# Side-chain substitutions in a minibinder against MsrB

The target was the bacterial peptide methionine sulfoxide reductase MsrB.

Target sequence: MTKKPKTLEEWQAQLTPEQFAVCRMQGTEHPFSGKYFKVPENPGVYHCVACDNPLFETATQFEAGCGWPSFYQPIRPDAVEEREDFSHHMHRIEVVCSECQSHLGHVFPDGPPPTGLRYCINSVALKLIETEKK

Starting minibinder sequence: GYYDYNLSEEQEEFGENIFKEVVEEYKDLVKELLEEEIYYELYNLLQEQFVMRVAKNPKVDKELEKQYRRYLADLIEKYL

In silico complex, binder last:
Amino acid sequence: MTKKPKTLEEWQAQLTPEQFAVCRMQGTEHPFSGKYFKVPENPGVYHCVACDNPLFETATQFEAGCGWPSFYQPIRPDAVEEREDFSHHMHRIEVVCSECQSHLGHVFPDGPPPTGLRYCINSVALKLIETEKK
Amino acid sequence: GYYDYNLSEEQEEFGENIFKEVVEEYKDLVKELLEEEIYYELYNLLQEQFVMRVAKNPKVDKELEKQYRRYLADLIEKYL
């Protein structure tokens, strides 16, 4: 059974102001300001900061020049949902967490192989869970 | 710079000229987005256009394209 959706007030109480602004109000962190725009040394999985849904693997991360963490695919096709976005007189594809609908960023067609896609994601919306070393 | 990259002087000049062409072609939009501090849209526009044009050069293979993506971060910082 799925839980009832949280209200905006419940999200605001759970999230930091910066997380709330990005995840619930479609804000964007300043370029190069977040924790994750470089590929990390230790491998792991980025989870949705709001609901802990696994979203992207570090193995699919690459260093784009734009100033946000970038991935060529999600961890699973159903980890994210895509929505058309016509704001700013541009046609873009918004990417949201499939479980809680938090705004994550956008996907662009200028990415590297194998997908040719670039998921440009706000660090503030992500929490890195590193793979345990043996 | 934010990233390490490995480009020759000639390759840097090529990338710089492509970047300047993108900024000039979109100069009114770039000016508007920069003045309004709408950096996400601005930087993603520049990345999409830059990578698309760099990739048209048949001498730019997949590995060299990776270097240009990293170089773009320096170009944005230098010129914007």

All structures and outcomes reported here were predicted by computation, and none was verified by experiment.

Round 1. A55R, in helix 2 of the binder, was predicted to boost binding over the starting design. Alanine had made no lasting contact with the target, whereas arginine hydrogen-bonded to the backbone of target loop residues D110 and G111. Its length probably let it bridge a gap that a methyl group could not. Binder M52 and R69 also engaged target D110, by packing and a salt bridge respectively, and binder N44 met target C120, although R69 no longer lay against target G111. This variant became the running best.

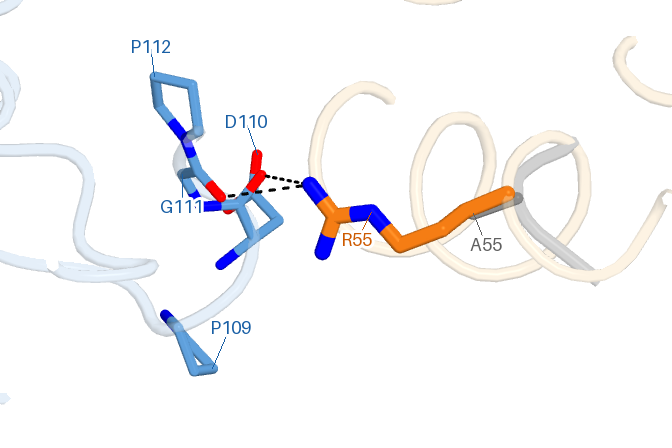
A55R near target P109, D110, G111 and P112, with the old side chain in gray, the new one in orange and target residues in blue. In every panel, a dashed line is a polar contact in that particular model; the text counts only contacts that most of the models share.

Round 2. Y43F, also in helix 2, gave a predicted loss of affinity relative to the running best and was set aside. Tyrosine had rested against target P31, C66 and W68; phenylalanine kept P31 and W68 but lost C66. Since the two side chains differ only by a hydroxyl, that group appeared to improve the fit, even without an identified hydrogen bond.

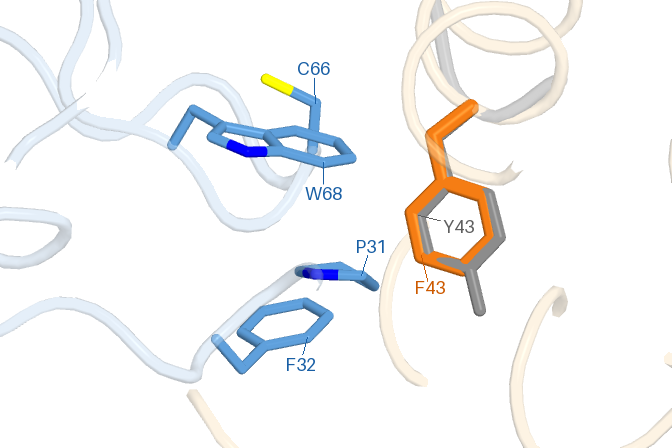
Y43F with target P31, F32, C66 and W68.

Round 3. Y3K/R55M was expected to reduce affinity greatly. Y3, in the binder's N-terminal loop, had lain against target F32, F37, K38 and E63 and hydrogen-bonded to the backbone of F37 and A64, while binder R55 had held the backbone of target D110 and G111. The double mutant could not be placed reliably on the target. Lysine lacks a flat aromatic face, and methionine cannot donate arginine's hydrogen bonds, so either mutation could have contributed.

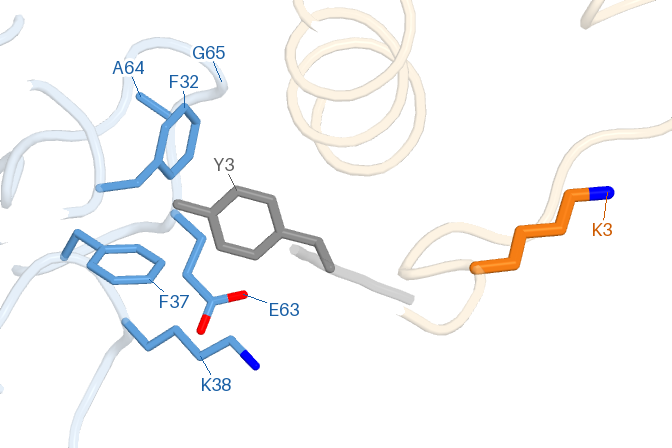
Y3K, overlaid on the earlier design's pose, with target F32, F37, K38 and E63.

Round 4. N44Q brought a large predicted loss. In the middle of helix 2, asparagine had touched target F108 and C120 and hydrogen-bonded to target R118. Glutamine preserved all of this, although binder Y40 lost its packing against C120. The extra methylene may have disturbed a close fit, but so small a change in contacts did not explain the size of the effect.

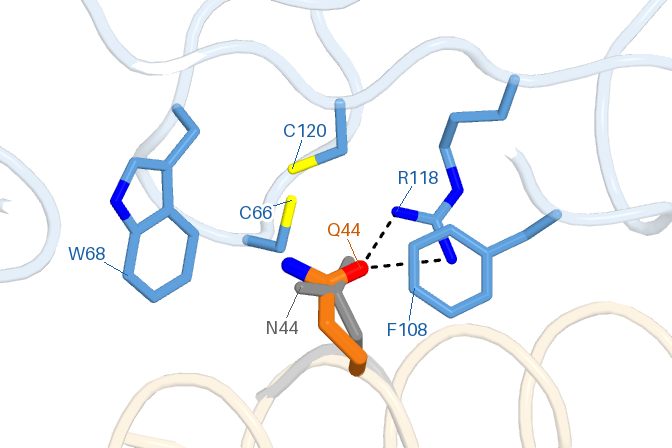
N44Q among target W68, F108, R118 and C120.

Round 5. N44Y was predicted to diminish binding sharply. No dependable bound arrangement emerged, leaving the fate of the asparagine's contacts with target F108, C120 and R118 unknown. A plausible reading was that a rigid aromatic ring could not be accommodated in a space suited to a small amide.

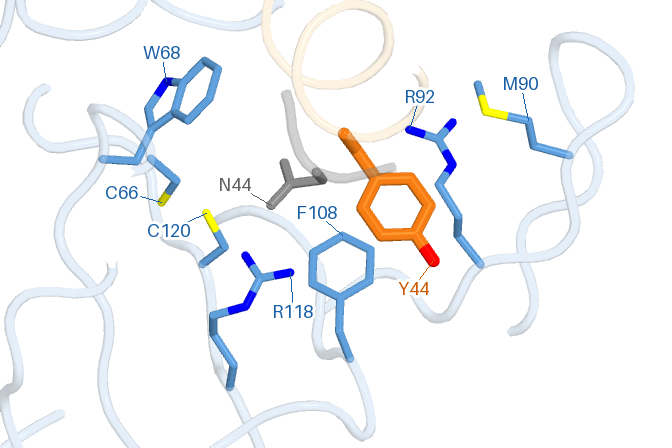
N44Y with target W68, M90, R92, F108, R118 and C120.

Round 6. For M52A, in helix 2, the predicted loss was large. Methionine had leaned on target D110, and alanine made no persistent contact. Binder R69 also lost its salt bridge to D110, while binder E48 exchanged packing against target P109 for a backbone hydrogen bond to D110. The long methionine side chain may therefore have helped to seat this target loop against neighbouring binder residues.

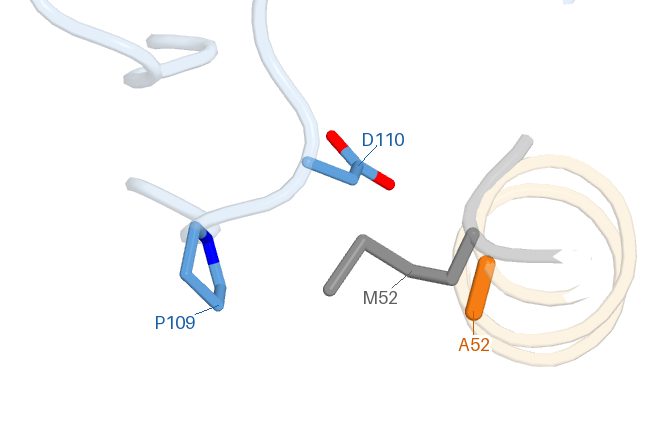
M52A beside target P109 and D110.

Round 7. N44S was expected to reduce affinity substantially. Serine still touched target F108, but lacked the asparagine's contact with target C120 and its hydrogen bond to target R118. Polarity alone seemed insufficient here, presumably because the shorter side chain could not reach the same partners.

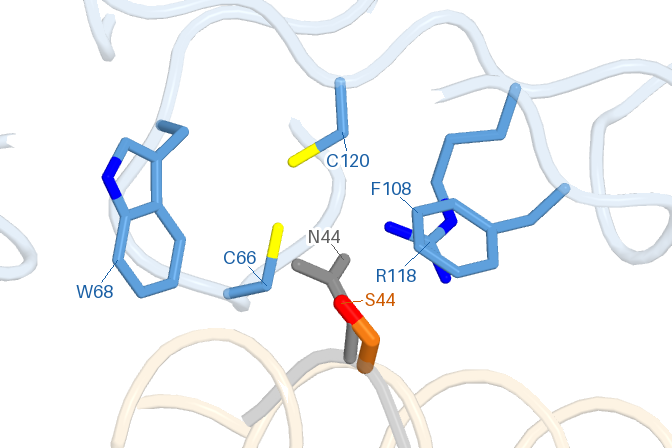
N44S shown with target F108, R118 and C120.

Round 8. Y40M, near the start of helix 2, produced a large predicted loss. Tyrosine had nestled among target T28, W68, H106 and C120, hydrogen-bonding to the H106 side chain and to the backbone of H106 and C120. Methionine retained the packing except at H106, but made none of those bonds, which suggested that hydrophobic bulk was only part of the tyrosine's contribution. Binder M52 and R69 also lost their packing and salt bridge with target D110.

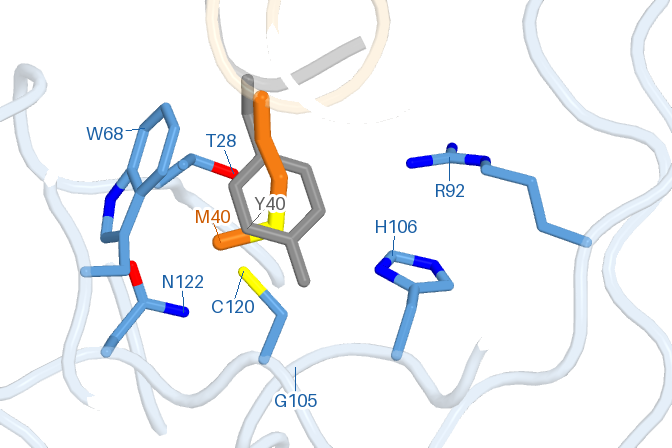
Y40M among target T28, W68, H106 and C120.

Round 9. R69K, in helix 3, was predicted to diminish binding severely. Arginine had contacted target F62 and G65 and engaged target D110 through both a salt bridge and a hydrogen bond to its backbone, despite the like charge of target R118 nearby. Lysine only grazed G65, and binder M52 parted from D110. As the charge was conserved, the reach and hydrogen-bonding geometry of the guanidinium group were the likelier requirements.

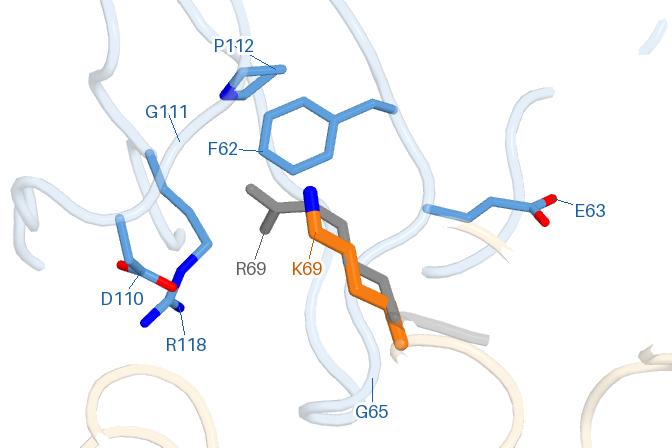
R69K with target F62, G65, D110 and R118.

Round 10. Y40S/R69V was expected to reduce affinity. Of the tyrosine's partners, serine kept only target T28, and valine sat against target A64 in place of the arginine's polar links to target D110. Binder Q47 gained a hydrogen bond to D110, while binder M52 lost contact with it and binder E41 lost its hydrogen bond to target H88. The penalty was milder than for Y40M or R69K alone, a difference that the contacts did not readily explain.

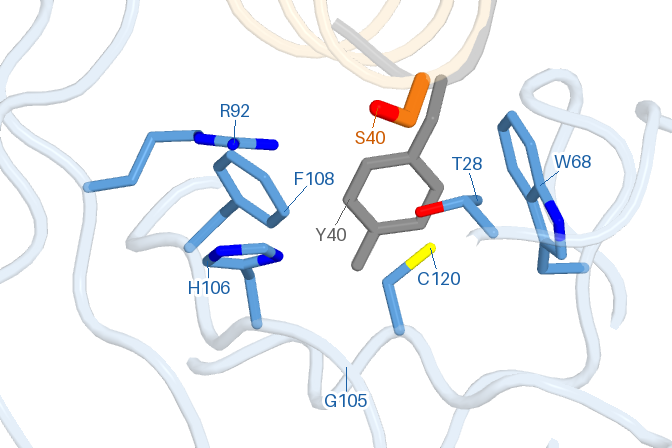
Y40S with target T28, W68, H106 and C120.

Round 11. R55L led to a large predicted loss. Leucine has no side-chain donor to replace the arginine's hydrogen bonds to the backbone of target D110 and G111, and the variant's position on the target was uncertain. Those bonds were probably not the whole explanation, since the starting design had formed an interface with alanine here. A bulky nonpolar group may have been unwelcome beside the polar loop backbone.

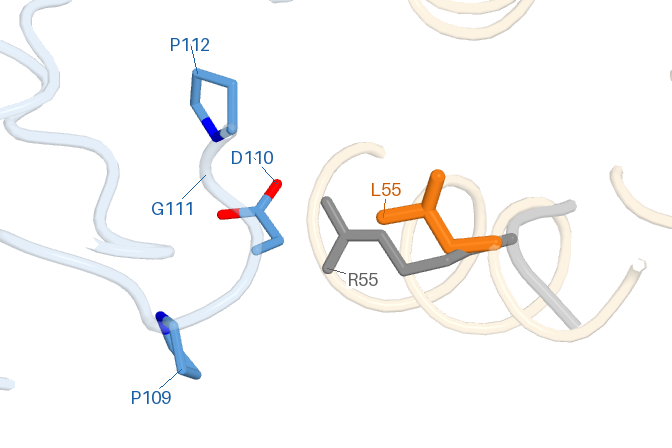
R55L near target P109, D110, G111 and P112.

Round 12. N44V was predicted to diminish binding greatly. Where asparagine had fitted against target F108, C120 and R118, valine yielded no trustworthy model of the complex. Its branched, nonpolar side chain cannot hydrogen-bond to R118. Taken with the glutamine, tyrosine and serine variants, this implied that the site favored both the length and the amide of asparagine.

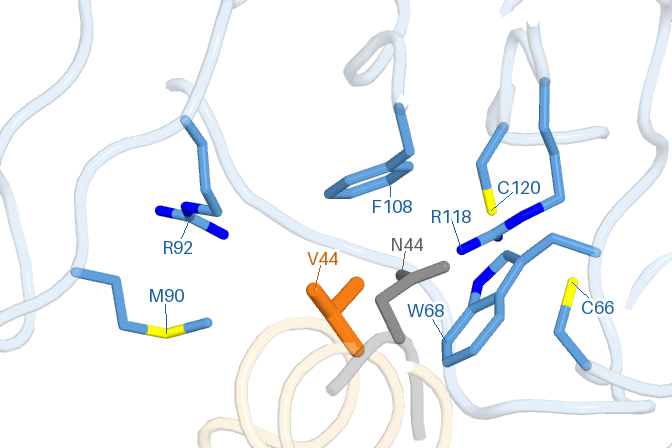
N44V among target C66, W68, F108, R118 and C120.

Round 13. Y3E/R69K carried a large predicted loss. Glutamate gave up the tyrosine's packing and hydrogen bonds around target F37 and placed a negative charge near target E63, which also lost its salt bridge with binder R70. Lysine kept a hydrogen bond to the backbone of target D110, but not the salt bridge. New contacts, including a hydrogen bond from binder Q47 to D110, did not compensate. Repulsion at E63 may have contributed, although R69K had been very costly by itself.

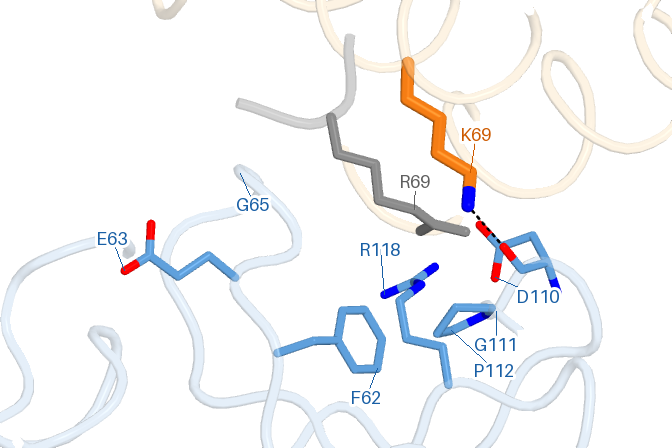
R69K shown with target F62, E63, D110 and R118.

Round 14. Y40L was expected to reduce affinity sharply. Leucine touched only target W68, forfeiting the tyrosine's packing against target T28, H106 and C120 and all of its hydrogen bonds. Binder I38 and E41 also disengaged from target H88. Like methionine and serine, leucine seemed unable to stand in for a ring that carries a hydroxyl at its far end.

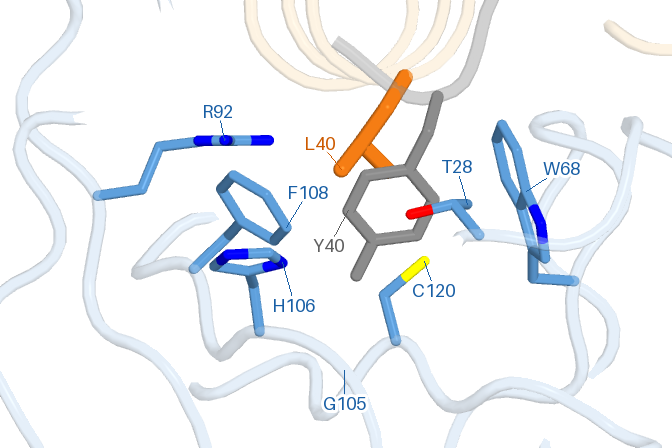
Y40L beside target T28, W68, H106 and C120.

Round 15. V54I left predicted affinity essentially unchanged. Neither valine nor isoleucine made sustained contact with the target from this helix 2 position, so the added carbon presumably had nothing to engage. The running best still carried A55R alone.

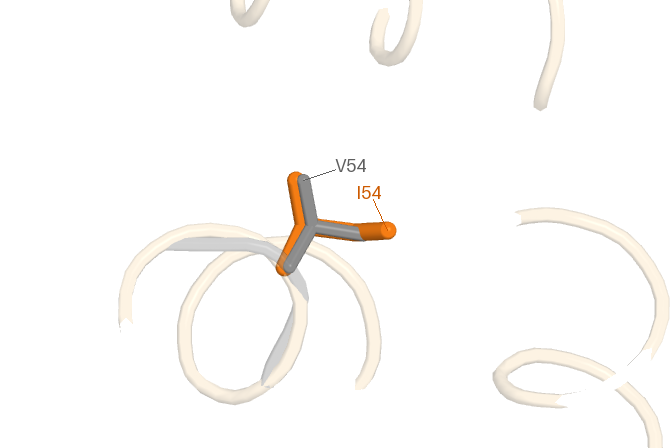
V54I, with no target residue close enough to be drawn.

Round 16. With L72S, in helix 3, the predicted loss was large. Leucine had only brushed target G65, yet the serine variant could not be positioned with any certainty. Interface contacts did not account for this. Leucine may instead have supported the packing of the binder's own helices, a role that a small polar residue would fill poorly.

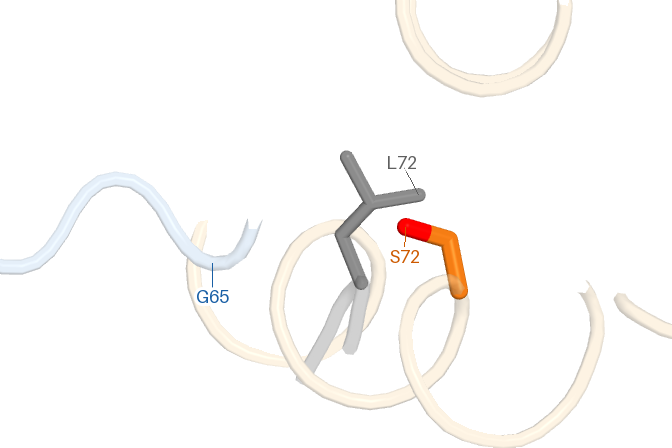
L72S near target G65.

Round 17. E41D/A73Q was expected to enhance affinity greatly. In helix 2, aspartate kept the glutamate's hydrogen bond to target H88, salt bridge to target R92 and contact with target M90, but no longer packed against H88 or R92. In helix 3, glutamine kept the alanine's contact with target F32 and lost target G65. Binder R55 and R69 gained packing against target D110 and A64 respectively, while binder Y3 lost its packing against target F37. A shorter acid may have let the binder settle differently, but the contacts offered no clear explanation, and neither mutation was tried alone. Both joined A55R in the running best.

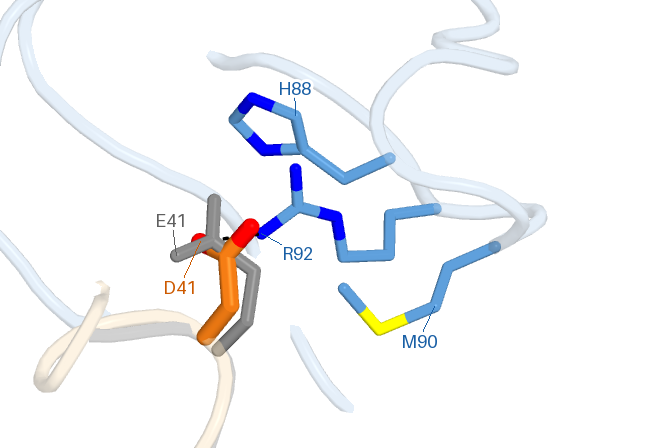
E41D with target H88, M90 and R92.

Round 18. R70F, in helix 3, gave a predicted gain. Arginine had formed a salt bridge with target E63, whereas phenylalanine lay against target E63 and G65. Binder Y3 acquired a hydrogen bond to E63, and binder Q47 ceased to pack against target A64. Glycine leaves the backbone exposed, so this loop may have suited a flat ring, with Y3 supplying a polar partner for E63. The mutation was carried into the running best.

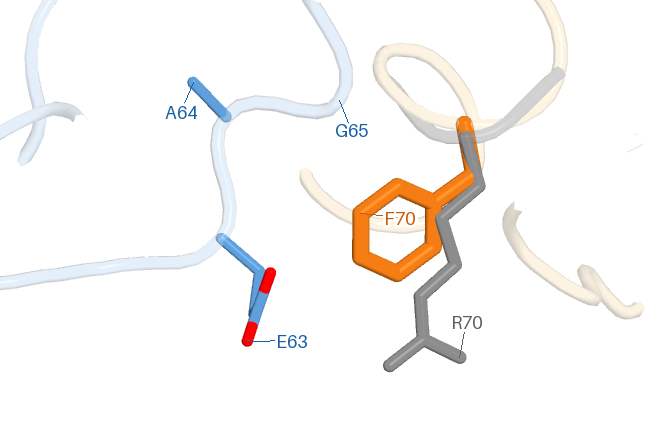
R70F beside target E63, A64 and G65.

Round 19. E48S made no appreciable difference to predicted binding and was not retained. Glutamate in helix 2 had rested against target P109, while serine made only glancing contact with target P109, D110 and R118. Neither the length nor the charge of the glutamate appeared to be essential.

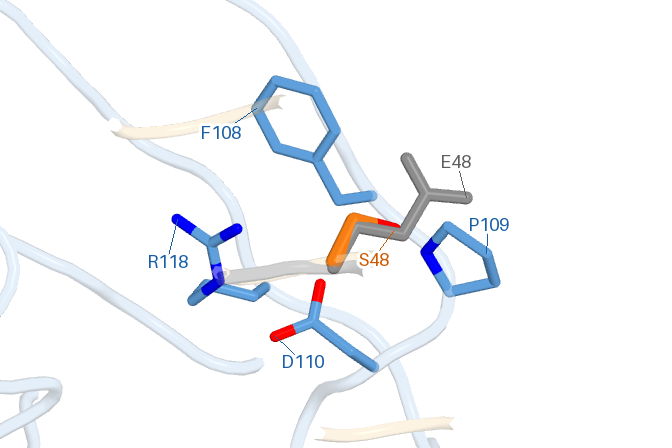
E48S with target F108, P109, D110 and R118.

The best design overall came from round 18 and carried E41D/A55R/R70F/A73Q. It showed a large predicted gain in affinity over the start, and its interface was modelled with confidence.

Final minibinder sequence: GYYDYNLSEEQEEFGENIFKEVVEEYKDLVKELLEEEIYYDLYNLLQEQFVMRVRKNPKVDKELEKQYRFYLQDLIEKYL

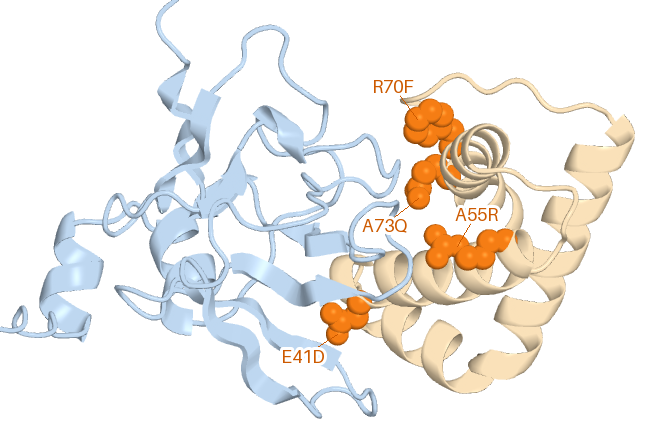
The whole final complex, with the target in pale blue, the binder in pale orange and the side chains that differ from the start as orange spheres.

Taken together, the predictions favored an interface centred on binder helix 2. They called for tyrosine at position 40, to pack against target W68 and hydrogen-bond to target H106 and C120; tyrosine at 43, against target P31 and W68; and asparagine at 44, beside target F108, R118 and C120. The target loop around D110 was best served by arginines at binder positions 55 and 69, both able to hydrogen-bond to its backbone, with methionine at 52 alongside. The target surface around E63 and G65 suited aromatic residues, namely binder Y3 and F70. Aspartate at binder position 41, facing target H88 and R92, and glutamine at 73, against target F32, were favored as a pair.

The predictions disfavored removing the hydroxyl-bearing rings of binder Y40 and Y43, changing the size or polarity of N44, truncating M52, and placing leucine at 55 or lysine at 69. They also argued against serine in place of binder L72, despite its minimal target contact. Charged residues at position 3 fared poorly, though only in combination with other mutations. Positions 48 and 54 tolerated the substitutions tried, but at 43, 44 and 69 even a conservative replacement was expected to reduce affinity.